Engineer: The target is the GTP-binding protein Era from Salipiger, possibly just one domain: MTMALATMAGAETLYVPTIHALQGDGSYRDSPLKGSEQGVSLGECQSQAKRWKAKNAQAIALAQESLGGARRDAAIEVSCEKL

The starting nanobody, numbered sequentially along its chain, is: QVQLVETGGGLVQPGGSLRLSCTASGFTFSSYAMNWVRQAPGKGLEWLSGIGVKSIYIYYADSVKGRFTISRDNAKNTLYLQMNSLQPDDTAVYFCAKPKDLLALLLGPSEEDFYWGQGTQVTVSS

Predicted starting complex, target first:
């Protein structure tokens, strides 16, 4: 009986690229990138996150100027959230 | 209550200049990045320029870079837009805009996530 091994091959975990924005009150607000809410491969998620950061570098800089202290560089993140 | 009041619009010939002002009240002006957005007839919103709280970081859309200059005076709660070398394609209603929070700023100007003034009309025509 050899059928069990074949049924588990190839399953892929899906990820949602998600913006995390630190607010002035210390909380985070989060938003998935539009179009990928159902999840994509990890590689596609990382590619989308990288492109979004590049396209939005000026907006990120404006937002970071509003934050003081040591948390500025980590205040705006795009993560790949596992479904 | 957040209030934004734009002034300084008007009719100007091509090549002319205008200076827009936006007076803010109802929030701590110096704590928020501020923005200029325009809407041409029959068009969507265009994010023209943004300025950080300390005026260190400044954004310009490519369409206005080199011609428009954003500035702010935190002591007077006032945002400015100096517009030079105006062309007919610059005809639009110009809005001062405040993001409701930092995520709104990252996602870009929208009717839902920004406070807006009533706008000031700029018309560039011979």
């Amino acid at each position: 009986m050899t059928m069990a091994l074949a049924t588990m091959a190839g399953a892929e975990t899906l990820y949602v690229p998600t913006i995390h924005a630190l607010q002035g009150d210390g909380s985070y607000r989060d938003s998935p990138l539009k179009g990928s809410e159902q999840g994509v491969s990890l590689g596609e998620c990382q590619s989308q996150a990288k492109r979004w950061k590049a396209k939005n570098a000026q907006a990120i800089a404006l937002a970071q100027e509003s934050l003081g202290g040591a948390r500025r560089d980590a205040a705006i993140e795009v993560s790949c959230e596992k479904l | 209550q957040v209030q934004l009041v734009e002034t300084g619009g008007g009719l100007v010939q091509p090549g002319g200049s205008l200076r827009l002002s936006c007076t803010a009240s109802g929030f701590t002006f110096s704590s928020y990045a501020m923005n200029w957005v325009r809407q041409a007839p029959g068009k969507g919103l265009e994010w023209l320029s943004g300025i950080g709280v300390k005026s260190i970081y400044i954004y310009y859309a490519d369409s206005v870079k080199g011609r428009f200059t954003i500035s702010r005076d935190n002591a007077k709660n006032t945002l400015y837009l100096q517009m030079n070398s105006l062309q007919p394609d610059d005809t639009a209603v110009y809005f001062c805009a405040k993001p409701k929070d930092l995520l709104a700023l990252l996602l870009g100007p929208s009717e839902e996530d920004f406070y807006w003034g009533q706008g000031t009309q700029v018309t560039v025509s011979s």

Where do they meet?

Analyst: The binder's CDR2 lies against a target helix around Glu65, while CDR3 spans that helix and strands bearing Ile19 and Arg29. All structures and mutation effects here are computed, not measured.

Engineer: Binder Tyr57 touches target Ala61 and Glu65, with a backbone hydrogen bond to the latter. Is Y57R favourable?

Analyst: No, it is predicted to be unfavourable. No reliable pose emerges, so why arginine fails beside a glutamate is unclear.

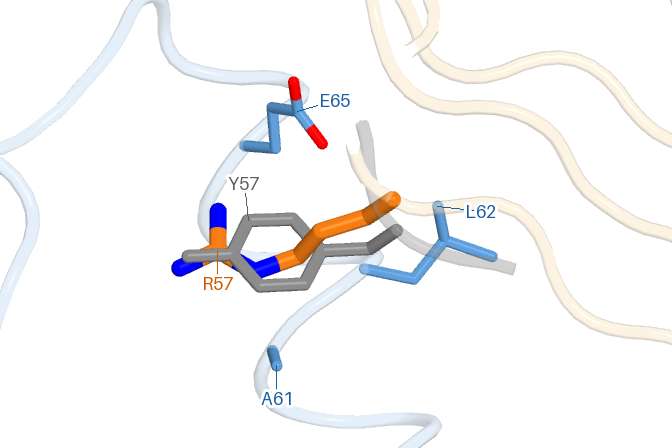
Y57R near target Ala61 and Glu65, with the old side chain gray, the new orange and target residues blue. Dashes in these pictures mark polar contacts in a single prediction; the text counts only contacts that most of the models share.

Engineer: Binder Leu103 rests on target Ile19, Ala21, Arg29 and Ser31. Is L103D worth synthesizing for tighter binding?

Analyst: No, it is expected to bind worse. Its placement is uncertain, but charge probably suits this partly nonpolar patch poorly.

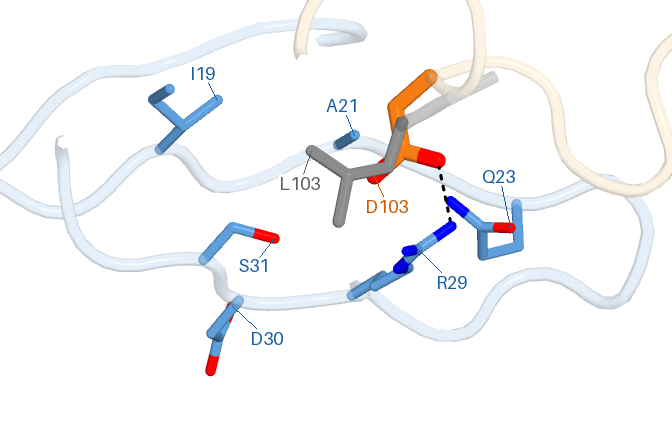
L103D near target Ile19, Ala21 and Arg29.

Engineer: Binder Leu106 nestles among target Trp52, Ala59, Ile60, Ala63 and Ile76. Could L106F cost some grip?

Analyst: No, the modelled grip tightens, making this the incumbent. Phenylalanine keeps those neighbours, probably filling their hydrophobic pocket better. Binder Asp113 gains a salt bridge to target Arg29, and binder backbone hydrogen bonds shift: Val53 gains one, while Ser55, Tyr57 and Leu102 lose theirs.

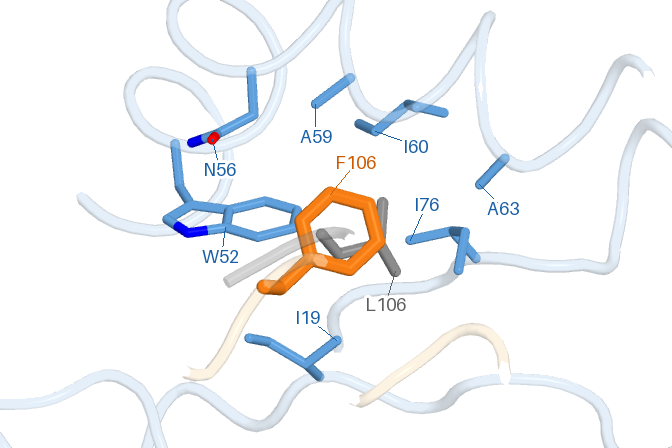
L106F among target Trp52, Ile60 and Ile76.

Engineer: Binder Leu103 now also touches target Asp30. Does L103Y leave binding intact?

Analyst: No, it severely impairs predicted binding. There is no dependable pose; tyrosine may be too bulky against the strands.

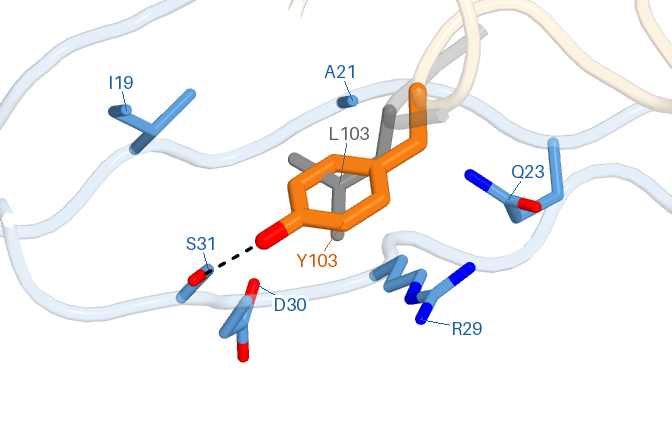
L103Y near target Ile19, Arg29 and Asp30.

Engineer: Binder Leu105 leans on target Ala63. Is L105I favourable?

Analyst: No, the prediction is strongly unfavourable, with no settled placement. Isoleucine is equally large but branches nearer the backbone, which may distort the loop.

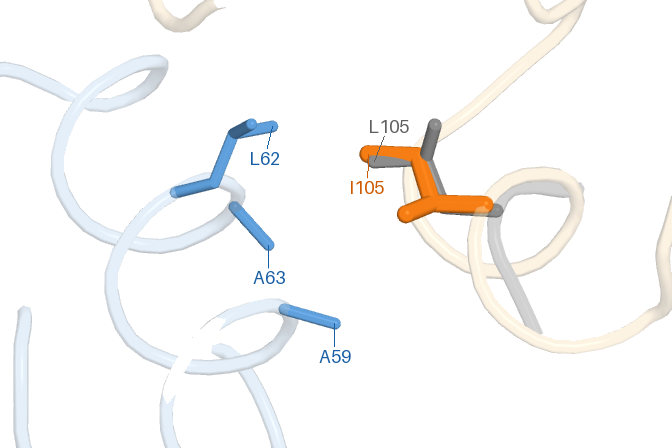
L105I near target Leu62 and Ala63.

Engineer: Binder Val53 contacts target Glu65 and Ser66, and binder Leu103 the strands; binder Ser55 and Leu107 graze the helix and strands respectively. Is V53P, S55R, L103Y plus L107F worth making?

Analyst: No, expect much weaker binding. The pose is unresolved. L103Y, harmful alone, could suffice to explain it.

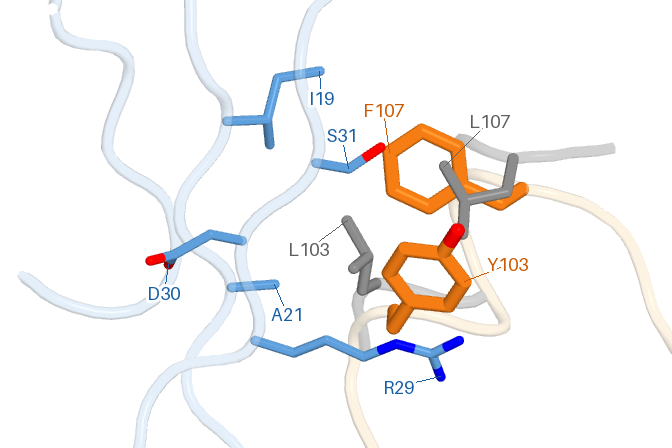
L103Y and L107F near target Arg29 and Ser31.

Engineer: Binder Val53 meets the helix and Phe106 the pocket; Ala104 brushes target Arg29, which binder Asp113 pairs with. Could V53A, A104G, F106L and D113Y cost grip?

Analyst: Yes, the computed grip loosens greatly, leaving no trustworthy pose. Undoing the phenylalanine gain probably contributes, though the mutations aren't separated.

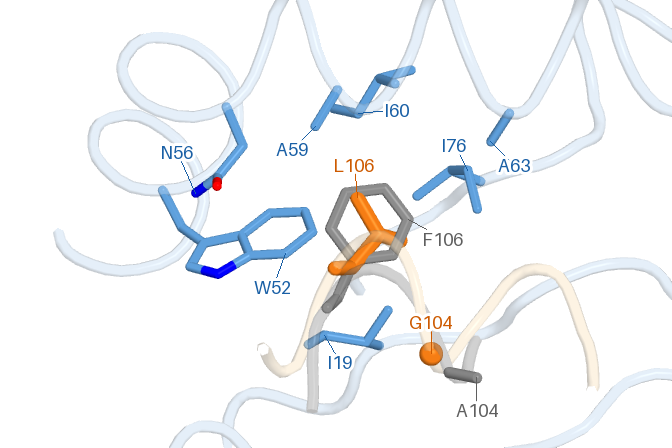
F106L and A104G with target Trp52, Ile60 and Ile76.

Engineer: Binder Ile56 only skims target Glu65. Does I56L leave binding intact?

Analyst: Yes, and predicted binding improves, so it joins L106F in the incumbent. Leucine lies against target Glu65 and makes a backbone hydrogen bond to it. Binder Ser55 and Tyr57 regain theirs, while Val53 loses its own. The altered branching may let CDR2 settle better.

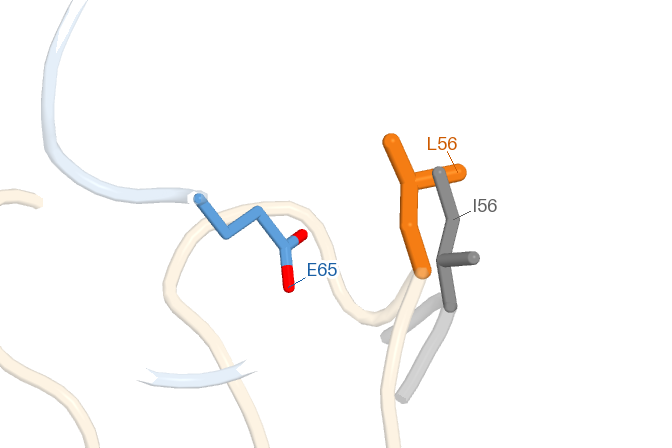
I56L beside target Glu65.

Engineer: Binder Ser31 and Gly50 graze target Ser66 and Leu62 respectively; binder Leu102 and Phe106 both touch target Ala63. Is S31N, G50D, L102N plus F106Y favourable?

Analyst: No, it is modelled as highly unfavourable, without a clear pose. Adding polarity at nonpolar contacts is a plausible cause.

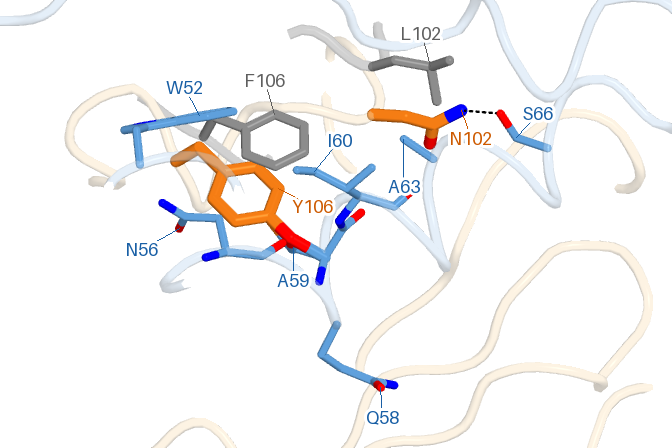
F106Y and L102N near target Trp52, Ile60 and Ala63.

Engineer: Binder Gly50 hardly reaches target Leu62. Is G50A worth synthesizing?

Analyst: Probably not; predicted binding looks unchanged, so the incumbent stays. Alanine's contact is just as marginal.

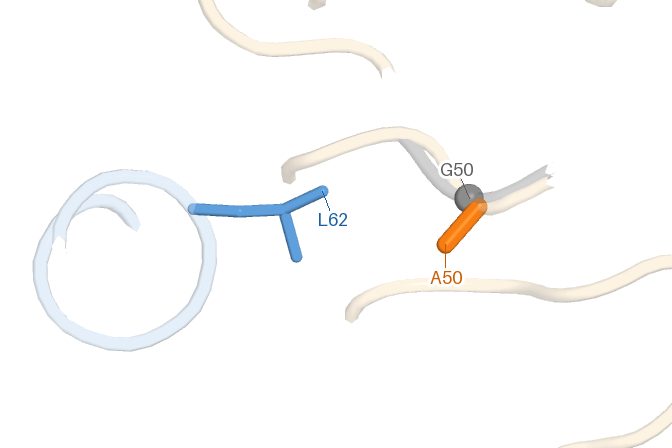
G50A beside target Leu62.

Engineer: Binder Lys54 and Tyr57 hold target Glu65, while binder Leu103 and Asp113 meet target Arg29. Could K54N, Y57I, L103W and D113W cost grip?

Analyst: Yes, the predicted grip loosens sharply. Contacts are uncertain, but the tryptophans may crowd the strands, and the salt bridge from 113 becomes impossible.

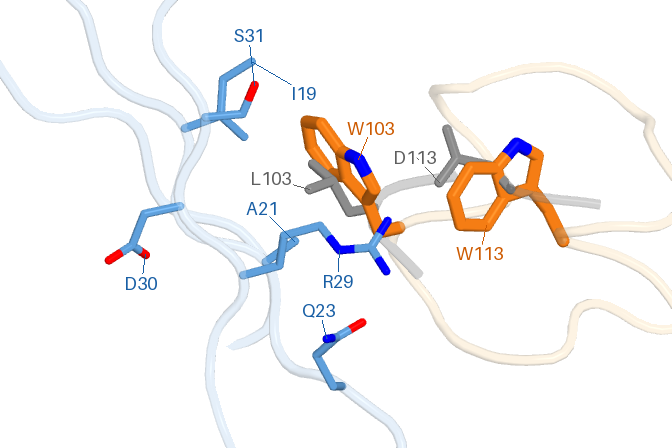
L103W and D113W near target Ile19 and Arg29.

Engineer: Binder Gly52 skims the helix, Leu56 bonds to it, Leu103 covers the strands, and Asp101 engages target Gln23 and Arg29. Do G52W, L56N, D101W and L103W leave binding intact?

Analyst: No, computed binding suffers badly, and no credible pose results. Added bulk and the loss of Asp101's charge could both matter.

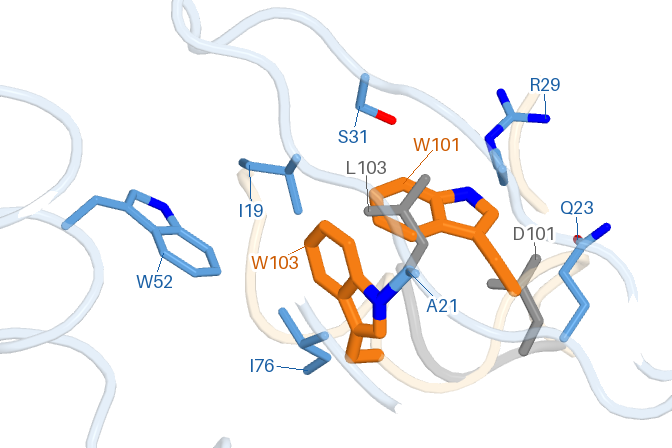
L103W and D101W near target Gln23 and Arg29.

Engineer: Binder Val53 sits against target Glu65 and Ser66. Is V53A alone favourable?

Analyst: It is predicted to be neutral and isn't kept. Alanine retains only target Ser66, to which binder Ser31 gains a backbone hydrogen bond; binder Asp101 loses packing against target Gln23. These shifts may cancel.

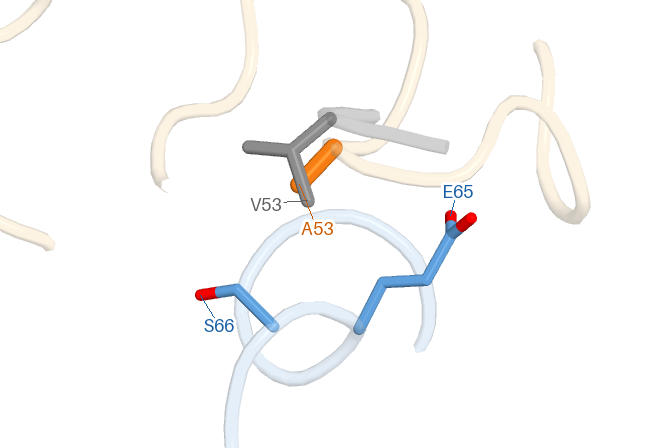
V53A beside target Glu65 and Ser66.

Engineer: Back at binder Gly50, on the fringe of target Leu62, is G50F worth making?

Analyst: No, it is expected to bind far worse. No firm pose emerges; a space that tolerates alanine probably cannot house a ring.

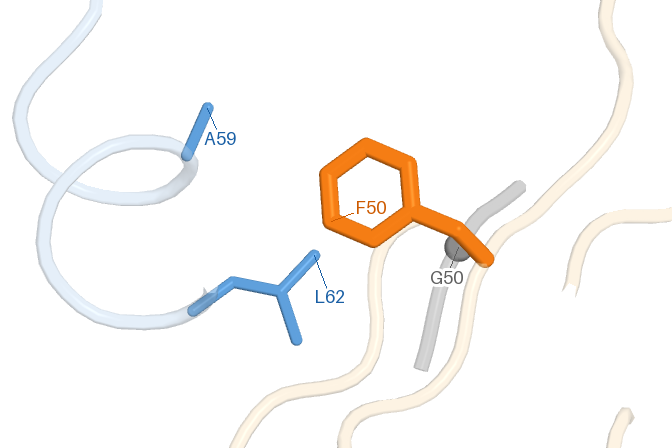
G50F near target Ala59 and Leu62.

Engineer: Binder Ala33 grazes target Leu62, binder Ser55 and Tyr57 bond to target Glu65, and binder Asp113 pairs with target Arg29. Could A33P, S55G, Y57S and D113N cost grip?

Analyst: No, the modelled grip tightens, and all four enter the incumbent. Binder Ser57 touches target Ala61 and Leu62 and adds a side-chain hydrogen bond to Glu65. On the binder, Gly55 and Ser57 keep their backbone bonds, Val53 and Leu102 regain theirs, Pro33 brushes the helix, and Asp113's salt bridge goes. Binder Tyr59 also meets target Gln58. CDR2 may fit better, but no single mutation can take credit.

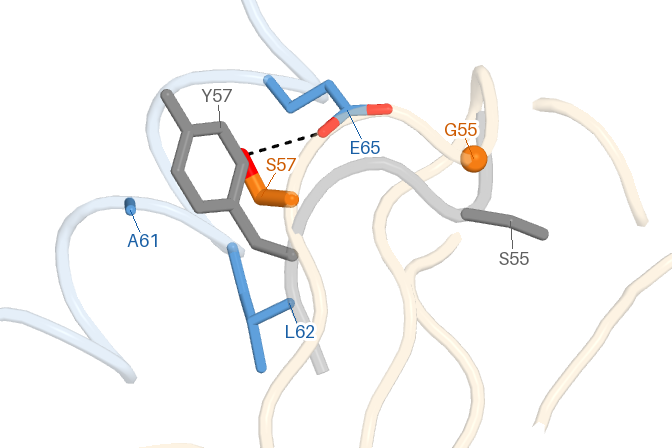
Y57S and S55G near target Ala61, Leu62 and Glu65.

Engineer: Binder Pro33 skims the helix, Phe106 fills the pocket, Glu111 lacks a stable partner, and Leu105 touches target Ala63. Do P33Y, L105F, F106I and E111I leave binding intact?

Analyst: No, predicted binding falls steeply. Without a reliable pose, I can only suspect disrupted packing at binder positions 105 and 106.

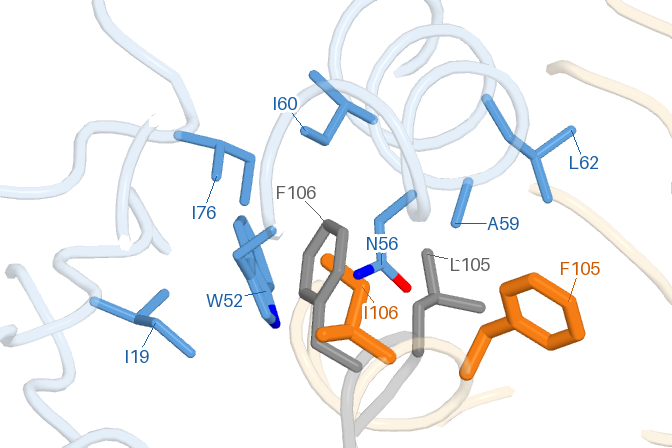
F106I and L105F near target Trp52, Ile60 and Leu62.

Engineer: Binder Ser57 bonds to target Glu65 through backbone and side chain. Is S57P favourable?

Analyst: No, the prediction is unfavourable. Proline touches target Ala61, Leu62 and Glu65 but cannot donate either hydrogen bond. Binder Gly55 and Leu56 lose theirs too, and Lys54 its packing, suggesting the loop is disturbed.

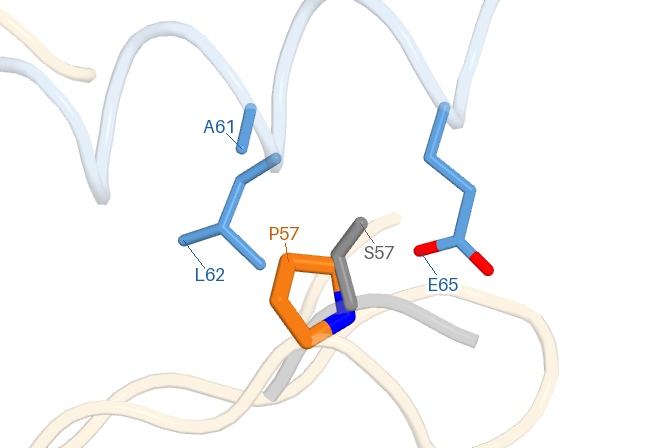
S57P near target Ala61, Leu62 and Glu65.

Engineer: Which design is best overall?

Analyst: The incumbent with A33P, S55G, I56L, Y57S, L106F and D113N. It has a confidently modelled interface and is predicted to bind far better than the start: QVQLVETGGGLVQPGGSLRLSCTASGFTFSSYPMNWVRQAPGKGLEWLSGIGVKGLSIYYADSVKGRFTISRDNAKNTLYLQMNSLQPDDTAVYFCAKPKDLLALFLGPSEENFYWGQGTQVTVSS

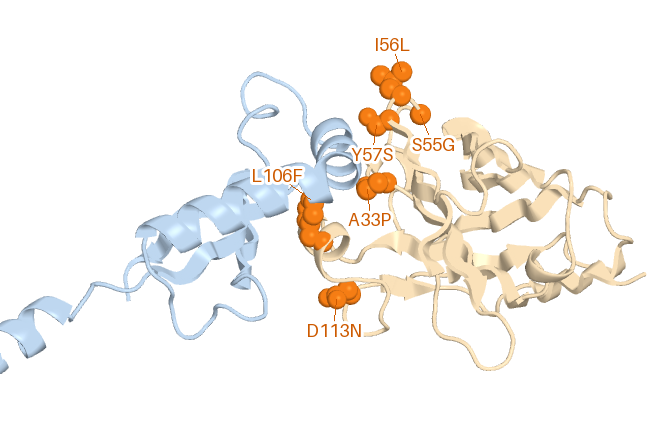
The final complex, with the target pale blue, the binder pale orange and side chains that differ from the start as orange spheres.

Engineer: What does this target want from a binder?

Analyst: The predictions favour a CDR2 whose backbone, from 53 to 57, hydrogen-bonds to target Glu65. Leucine suits binder position 56, and serine suits 57, at least alongside its companion mutations.

In CDR3, they favour Phe106 in the hydrophobic pocket, Leu103 on the strands, and Leu102 and Leu105 against the helix. Binder Asp101 pairs with target Arg29, though its contribution is never isolated; the bridge from binder position 113 appears dispensable in the best design.

They argue against aspartate or large aromatics at binder position 103, isoleucine at 105, a ring at 50, and arginine or proline at 57.